# A nanobody against a phosphopantetheine-binding protein

The starting design was a nanobody that rested its CDR3 loop on a phosphopantetheine-binding protein from Micromonosporaceae, or possibly one domain of it. Every structure and binding change described here was computed, not measured in the lab.

Target: MIIESPVDTPSVPWHPRYEQVLREHLPDAAATLRGSDSLFDLGLDSFDMVELLVALEAAFGVIFPDETLTADTFATVGSLWAALAELLPTPPDGLADNSPPRADDRSGGR

Starting nanobody: DVQLVESGGGLVQPGGSLRLSCAASGRTFSTLAMGWFRQAPGKEREFVVAITSGGSTEDAVSLEGRFTISRDNAKNTVYLQINSLRPEDTAVYYCASGDPTRLRLLRLPIFYGYWGQGTLVTVSS

Modelled complex:
Amino acid sequence: MIIESPVDTPSVPWHPRYEQVLREHLPDAAATLRGSDSLFDLGLDSFDMVELLVALEAAFGVIFPDETLTADTFATVGSLWAALAELLPTPPDGLADNSPPRADDRSGGR
Amino acid sequence: DVQLVESGGGLVQPGGSLRLSCAASGRTFSTLAMGWFRQAPGKEREFVVAITSGGSTEDAVSLEGRFTISRDNAKNTVYLQINSLRPEDTAVYYCASGDPTRLRLLRLPIFYGYWGQGTLVTVSS
């Protein structure tokens, strides 16, 4: 072994529910997703991206602002997560947070 | 699949008006969202106006209502009416279609699956 990099743990920068929703829309999800992975190269077409956006808004109870609806936002797994994360009431990963996300099956619940 | 062909571009004088047409071929025109985009030389493609399958419209606020979209489902055609033409309206105008049912998404090119070849509008004296 010349260089041992740590095995990339599931401690990715995104919420586990984000990855769950994303994988539901991928035709054949890779075993490991990386923030730099292109959504297009993962097999999402224009219609898939509409469905993914709607599913993320429903799952997290948010609406993406117009200024976030750009090609850059939808370029990669990481860029889409970053835009979503800005909408969430919880602090970034690694900080204590007692504000539970809504995990209900209906997006209209409060 | 859908094929889109734009027409009606040309040379016009400032202050004039122009109507562009986009003829769609395919079986499901009435279920498609339709949009117009434009690209000036050296600039990124920008959103102009769009219309949902249900007839709701969205336009770019910066264009101050000078651009109006309409659709004729019987002719499988969408129109762009451009009024009060200015030199900065010089661009290639593209028709696009997709299946976004949510009006706000229609500003994004990534949500359109089919594109025309474009028609050039030149505004000069």

Numbering runs sequentially along each chain and follows no antibody scheme. The binder's Leu105 and Phe111 lay against the target's helical face around Val50 and Leu53, while Asp99 and Tyr114 met the target's Phe47. Leu108 and Ile110 rested on the target's Leu69 and Phe74, respectively. The binder's Arg102, Arg104 and Arg107 supplied salt bridges to an acidic edge formed by Glu57 and Asp66.

Each round mutated the nanobody and compared the result with the parent sequence, the best design up to that point.

## CDR3 against the target's Leu53 and Leu69

Round 1 tried L105H, replacing a leucine that packed against the target's Val50 and Leu53. Once it was in the sequence, predicted affinity was lower. The complex could not be modelled with confidence, so the new contacts are unknown, but a polar ring probably suited this nonpolar surface poorly.

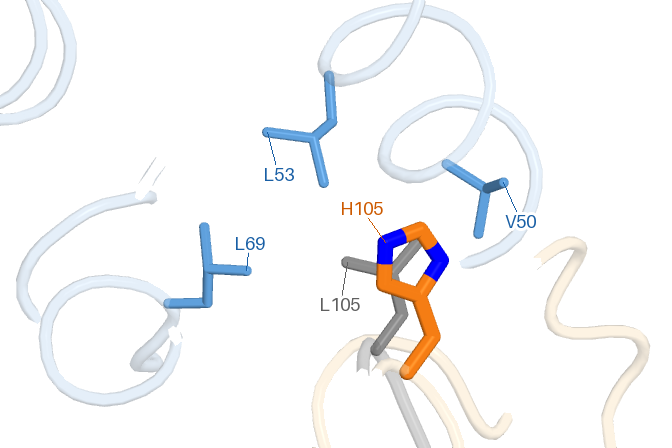
L105H is shown beside the target's Val50, Leu53 and Leu69, with the old side chain gray, the new one orange and target residues blue. In every panel, a dashed line is a polar contact in that particular model; some don't hold up in repeat predictions, and the text doesn't count them.

Round 2 introduced A33S+L108K. Ala33, in CDR1, had no lasting contact with the target, and Leu108 lay on its Leu69. Predicted binding improved greatly, and this became the parent sequence. Lys108 kept the Leu69 contact and added packing, a salt bridge and a backbone hydrogen bond with the target's Asp66. Lysine's long stem and charged tip plausibly suited this boundary between nonpolar and acidic surface, although Ser33, still not in steady contact, may have contributed. The binder's Leu32 also reached Phe47, and Arg102 traded its salt bridge for packing on the target's Val54.

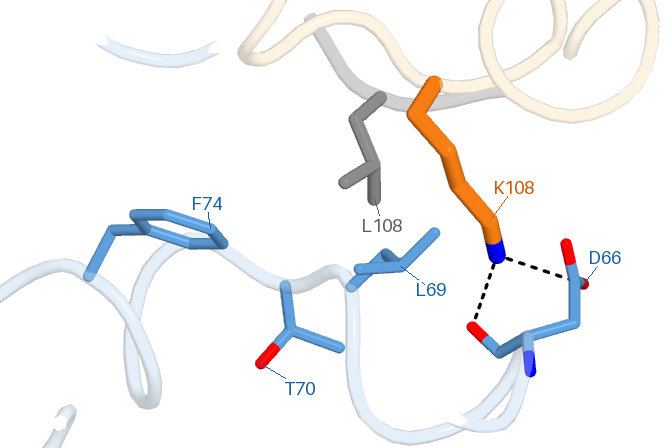
L108K is shown with the target's Asp66, Leu69, Thr70 and Phe74.

## Around the target's Phe47 and its flanks

Round 3 made Y114R, at a tyrosine that leaned on the target's Phe47. The variant was predicted to be affinity-lowering. Arg114 found no consistent partner, and the binder's Leu32 also left Phe47. Salt bridges reappeared elsewhere, but apparently did not make up for the lost cover over that aromatic ring.

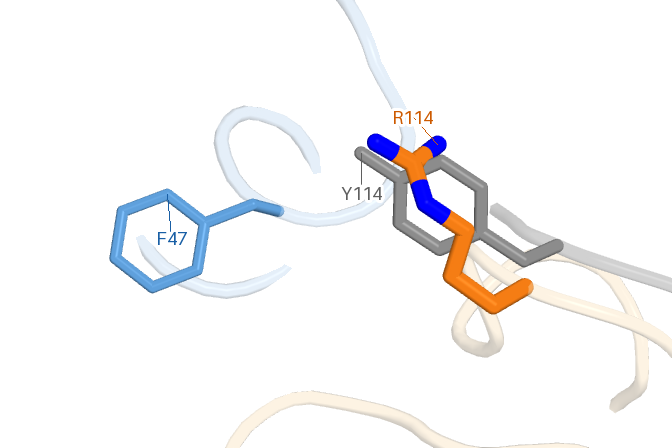
Y114R is shown with the target's Phe47.

Round 4 tested D99E. Asp99 packed on the target's Phe47 and now sat near the like charge of its Glu51. The substitution reduced computed affinity. Glu99 still touched Phe47 and was no longer close to Glu51, but the binder's Leu32 lost its contact. The longer acid may have disturbed the local packing.

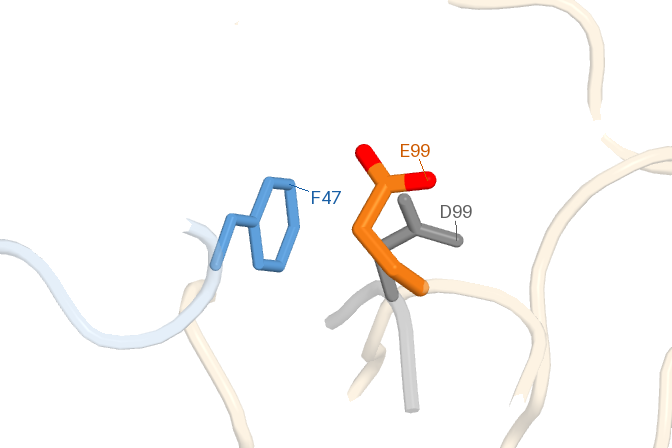
D99E is shown with the target's Phe47.

Round 5 combined D99I+I110V, changing that same aspartate and an isoleucine that by now nestled among the target's Leu69, Thr70, Ala71 and Phe74. With both in place, expected affinity was much lower. Ile99 stayed on Phe47, though the binder's Leu32 did not. Val110 made a backbone hydrogen bond to the target's Ser46 but no longer reached Leu69 or Phe74. An underfilled hydrophobic site is a plausible cause, although the pair was not separated here.

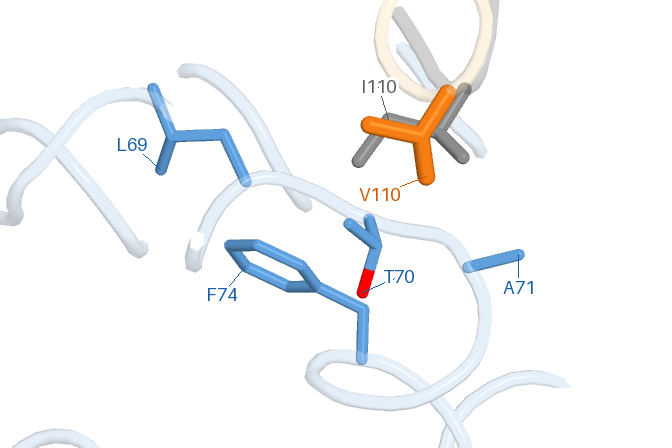
I110V is shown with the target's Leu69, Thr70, Ala71 and Phe74.

Round 6 paired D99I+K108F, removing the acid beside the target's Phe47 and the lysine that engaged Asp66 and Leu69. Modelled binding remained comparable, so the parent sequence was retained. Ile99 lay on Phe47, and Phe108 packed on Asp66 and Leu69 without the lysine's polar bonds. The binder's Arg104 switched from Glu57 to Asp66. A charge at position 108 therefore seemed dispensable, at least in this combination.

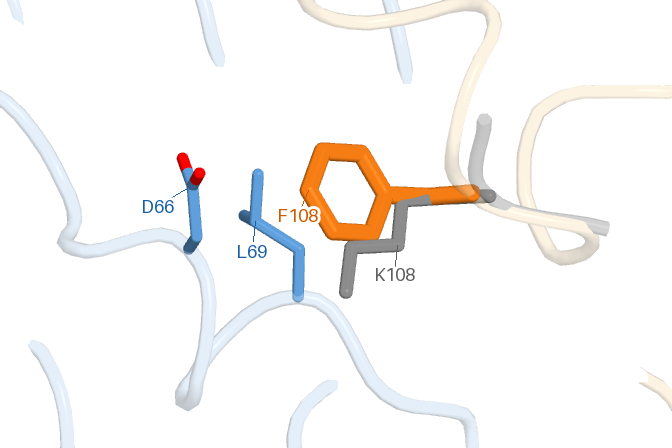
K108F is shown with the target's Asp66 and Leu69.

Round 7 tried D99E+Y112F, at the aspartate on the target's Phe47 and a tyrosine that only grazed Ser46. The variant was computed to be affinity-lowering. Glu99 remained on Phe47, Phe112 stayed peripheral, and the binder's Leu32 again lost contact. This resembled D99E alone, so there was no sign that dropping the tyrosine hydroxyl helped.

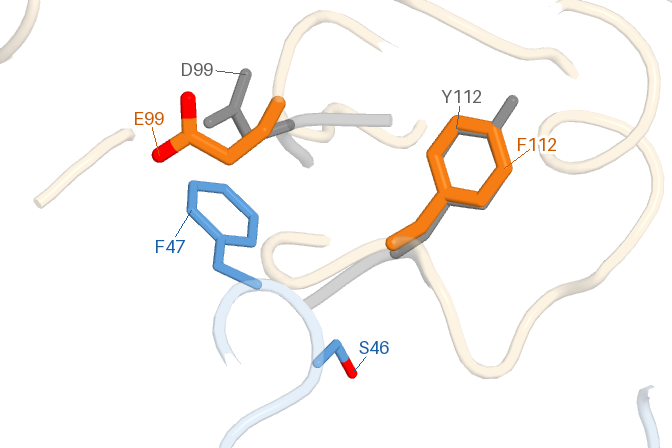
D99E+Y112F is shown with the target's Ser46 and Phe47.

## The helical face at Val50 and Leu53

Round 8 returned to the leucine on the target's Val50 and Leu53 with L105D. The substitution sharply reduced predicted affinity. Asp105 only brushed Leu53 and Leu69, and the binder's Phe111 slipped off Phe74. A short, charged side chain would cover little nonpolar surface and be costly to strip of water. Together with the histidine result, this suggested that position 105 needed a hydrophobic residue.

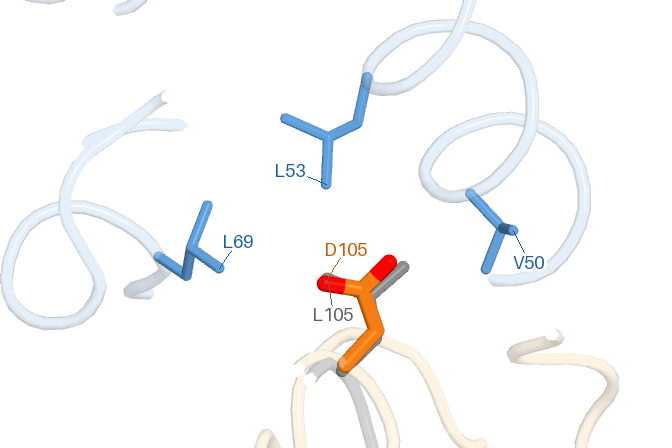
L105D is shown with the target's Val50, Leu53 and Leu69.

Round 9 made F111Y, adding a hydroxyl to a ring surrounded by the target's Met49, Val50, Leu53, Leu69 and Phe74. Once it was added, computed affinity was far lower. No reliable binding arrangement emerged. The likeliest inference is that this hydrophobic pocket offered the hydroxyl neither room nor a hydrogen-bonding partner.

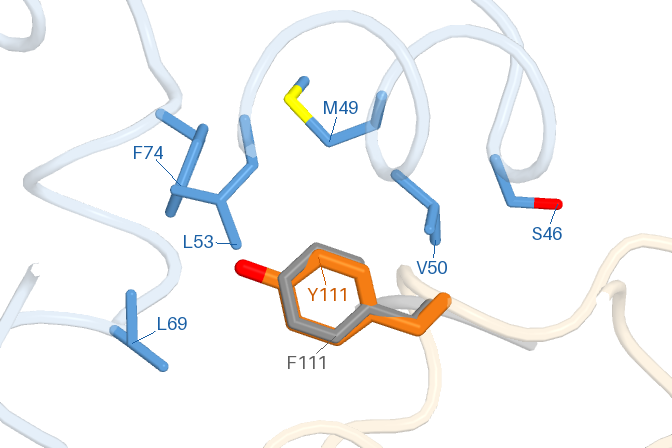
F111Y is shown with the target's Ser46, Met49, Val50, Leu53, Leu69 and Phe74.

## The base and rim of CDR3

Round 10 introduced G98Y at the start of CDR3, where glycine made only glancing contact with the target's Phe47. Predicted binding deteriorated greatly. Tyr98 did pack on Phe47 and Val50, but the binder's Leu32 came away. The new contacts may have come at the cost of the loop's shape.

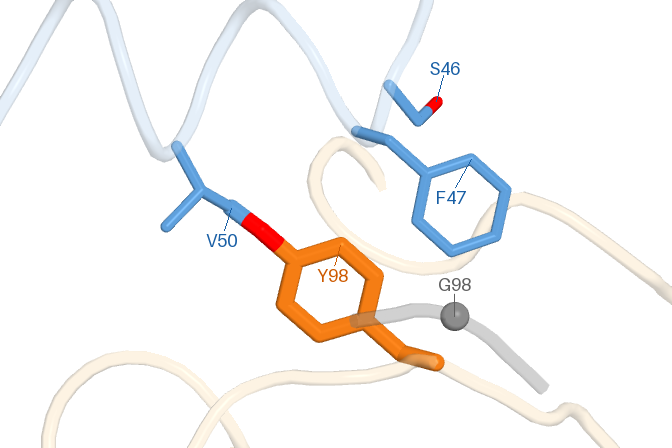
G98Y is shown with the target's Ser46, Phe47 and Val50.

Round 11 combined R104N+I110F. Arg104 formed a salt bridge with the target's Glu57, and Ile110 lay against Leu69, Thr70, Ala71 and Phe74. The variant was predicted to be affinity-lowering. Asn104 hydrogen-bonded to Asp66 instead, while Phe110 shifted toward the target's Phe40 and Met49, leaving Leu69 and Thr70. Either the lost charge or the bulkier ring could have been responsible.

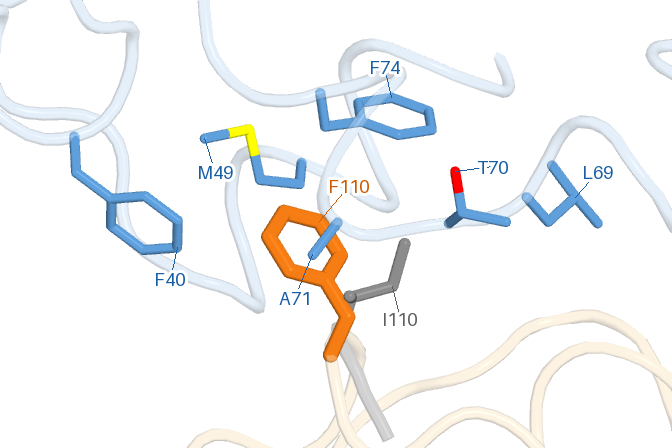
I110F is shown with the target's Phe40, Met49, Leu69, Thr70, Ala71 and Phe74.

Round 12 tested G98W, again at the glycine skimming the target's Phe47. The substitution greatly reduced modelled affinity. The placement of the binder became uncertain, consistent with a position unable to accommodate a large ring.

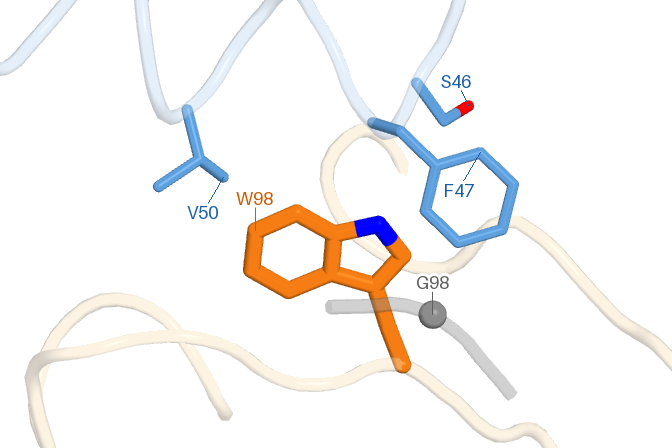
G98W is shown with the target's Ser46, Phe47 and Val50.

Round 13 tried D99M+Y112H, changing the aspartate on the target's Phe47 and the tyrosine at the fringe of Ser46. With these in the sequence, expected affinity was lower. Met99 and His112 made much the same contacts as their predecessors, while the binder's Arg102 left Val54. The contacts did not clearly explain the decline.

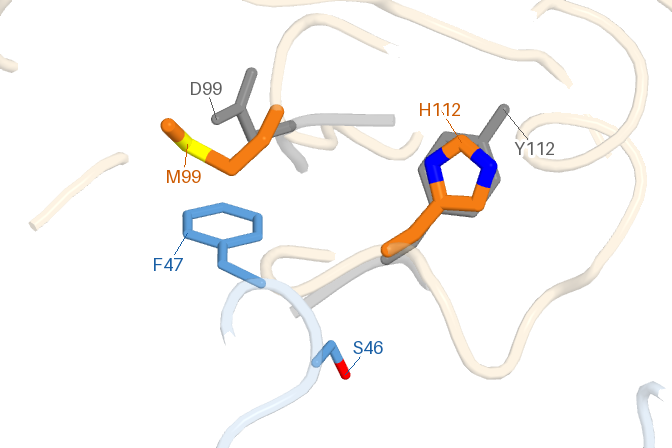
D99M+Y112H is shown with the target's Ser46 and Phe47.

Round 14 made G98S, giving the glycine near the target's Phe47 a small side chain. Computed binding deteriorated sharply. Ser98 just reached Val50, and the binder's Leu32 lost Phe47. Since serine, tyrosine and tryptophan all fared badly, the loop probably needed glycine's backbone freedom or had no space for any side chain here.

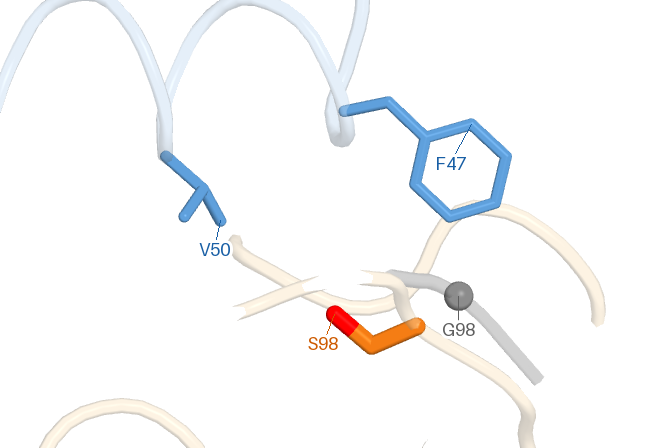
G98S is shown with the target's Phe47 and Val50.

## CDR3 from the target's Asp66 to Phe47

Round 15 paired P100I+K108F. Pro100 had no stable target contact, while Lys108 bonded to the target's Asp66 and packed on Leu69. The variant was predicted to be affinity-enhancing and became the parent sequence. Ile100 lightly touched Val50, Phe108 covered Asp66 and Leu69, and the binder's Arg104 regained a salt bridge with Asp66, although Phe111 left Phe74. Removing proline may have let the loop settle differently, but this round alone could not apportion the credit.

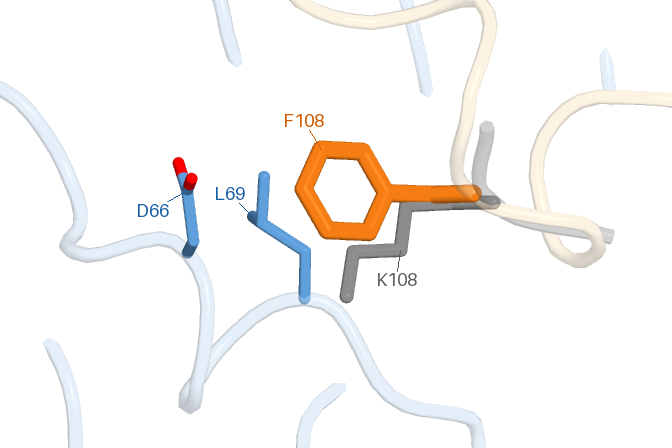
K108F is shown with the target's Asp66 and Leu69.

Round 16 introduced I110L+G113Y. Ile110 still met the target's Leu69, Thr70, Ala71 and Phe74, and Gly113 lay just within reach of Ser46. The substitutions greatly reduced predicted affinity. Leu110 exchanged Leu69 for Met49, and Tyr113 packed on Ser46 and Phe47. Altered branching at 110 or the loss of a flexible glycine could each have strained the fit.

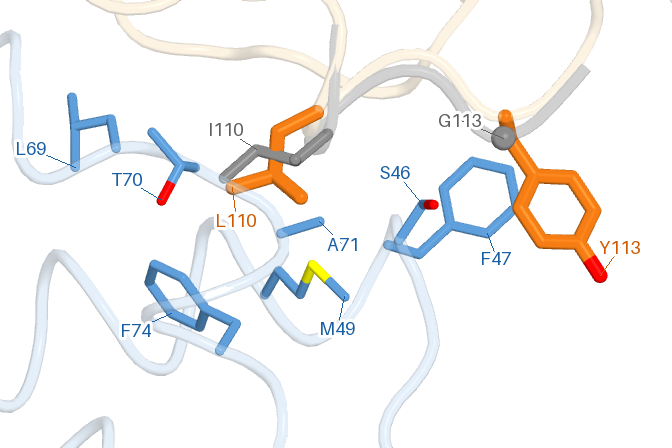
I110L+G113Y is shown with the target's Ser46, Phe47, Met49, Leu69, Thr70, Ala71 and Phe74.

Round 17 tested D99I alone, at the aspartate resting on the target's Phe47. Once it was in the sequence, predicted affinity was higher, and the mutation was kept. Ile99 held the same contact, while the binder's Arg104 gave up its bridge to Asp66. A branched hydrophobic side chain probably suited the aromatic ring better than an acid did. This design differed from the neutral round 6 variant only by P100I, which suggests that Ile100 also contributed.

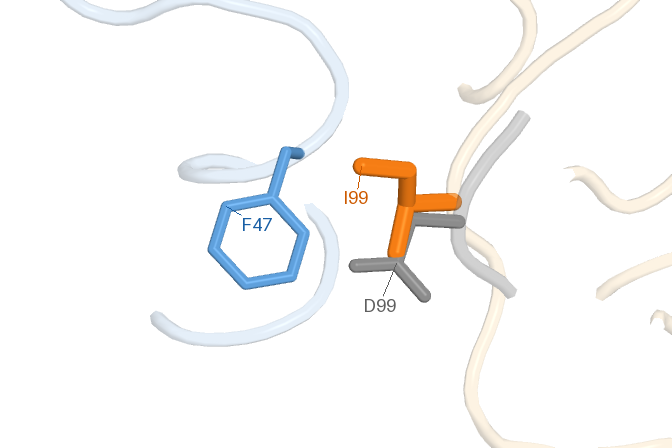
D99I is shown with the target's Phe47.

## The whole interface

The best design carried A33S+D99I+P100I+L108F relative to the start. It was predicted to bind far better than the starting nanobody, with a confidently modelled interface.

Final nanobody: DVQLVESGGGLVQPGGSLRLSCAASGRTFSTLSMGWFRQAPGKEREFVVAITSGGSTEDAVSLEGRFTISRDNAKNTVYLQINSLRPEDTAVYYCASGIITRLRLLRFPIFYGYWGQGTLVTVSS

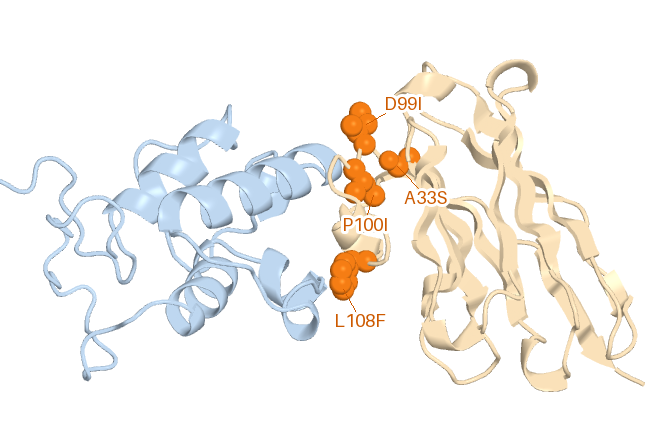
The final complex is shown with the target pale blue, the binder pale orange and side chains that differ from the start as orange spheres.

The predictions favored a closely fitted hydrophobic core. The binder's Phe111 sat among the target's Met49, Val50, Leu53 and Leu69, and did not tolerate an added hydroxyl. Leu105, on the target's Leu53, was preferred over polar or acidic replacements. Ile110 covered Leu69 through Ala71 and Phe74, and every variant that changed it scored lower, though each carried a second mutation.

Around that core, the target's Phe47 favored nonpolar or aromatic partners: isoleucine at binder position 99, alongside Ile100, and tyrosine over arginine at 114. Position 108 accepted lysine or phenylalanine, both able to span the target's Asp66 and Leu69. The binder's Arg104 and Arg107 complemented the acidic Glu57 and Asp66, although extra salt bridges did not reliably signal a gain.

The predictions argued against polar groups in the core, glutamate at 99, and any of the tested replacements for Gly98. They also counselled caution at Gly113, whose backbone hydrogen-bonded to the target's Ser46 in the final design.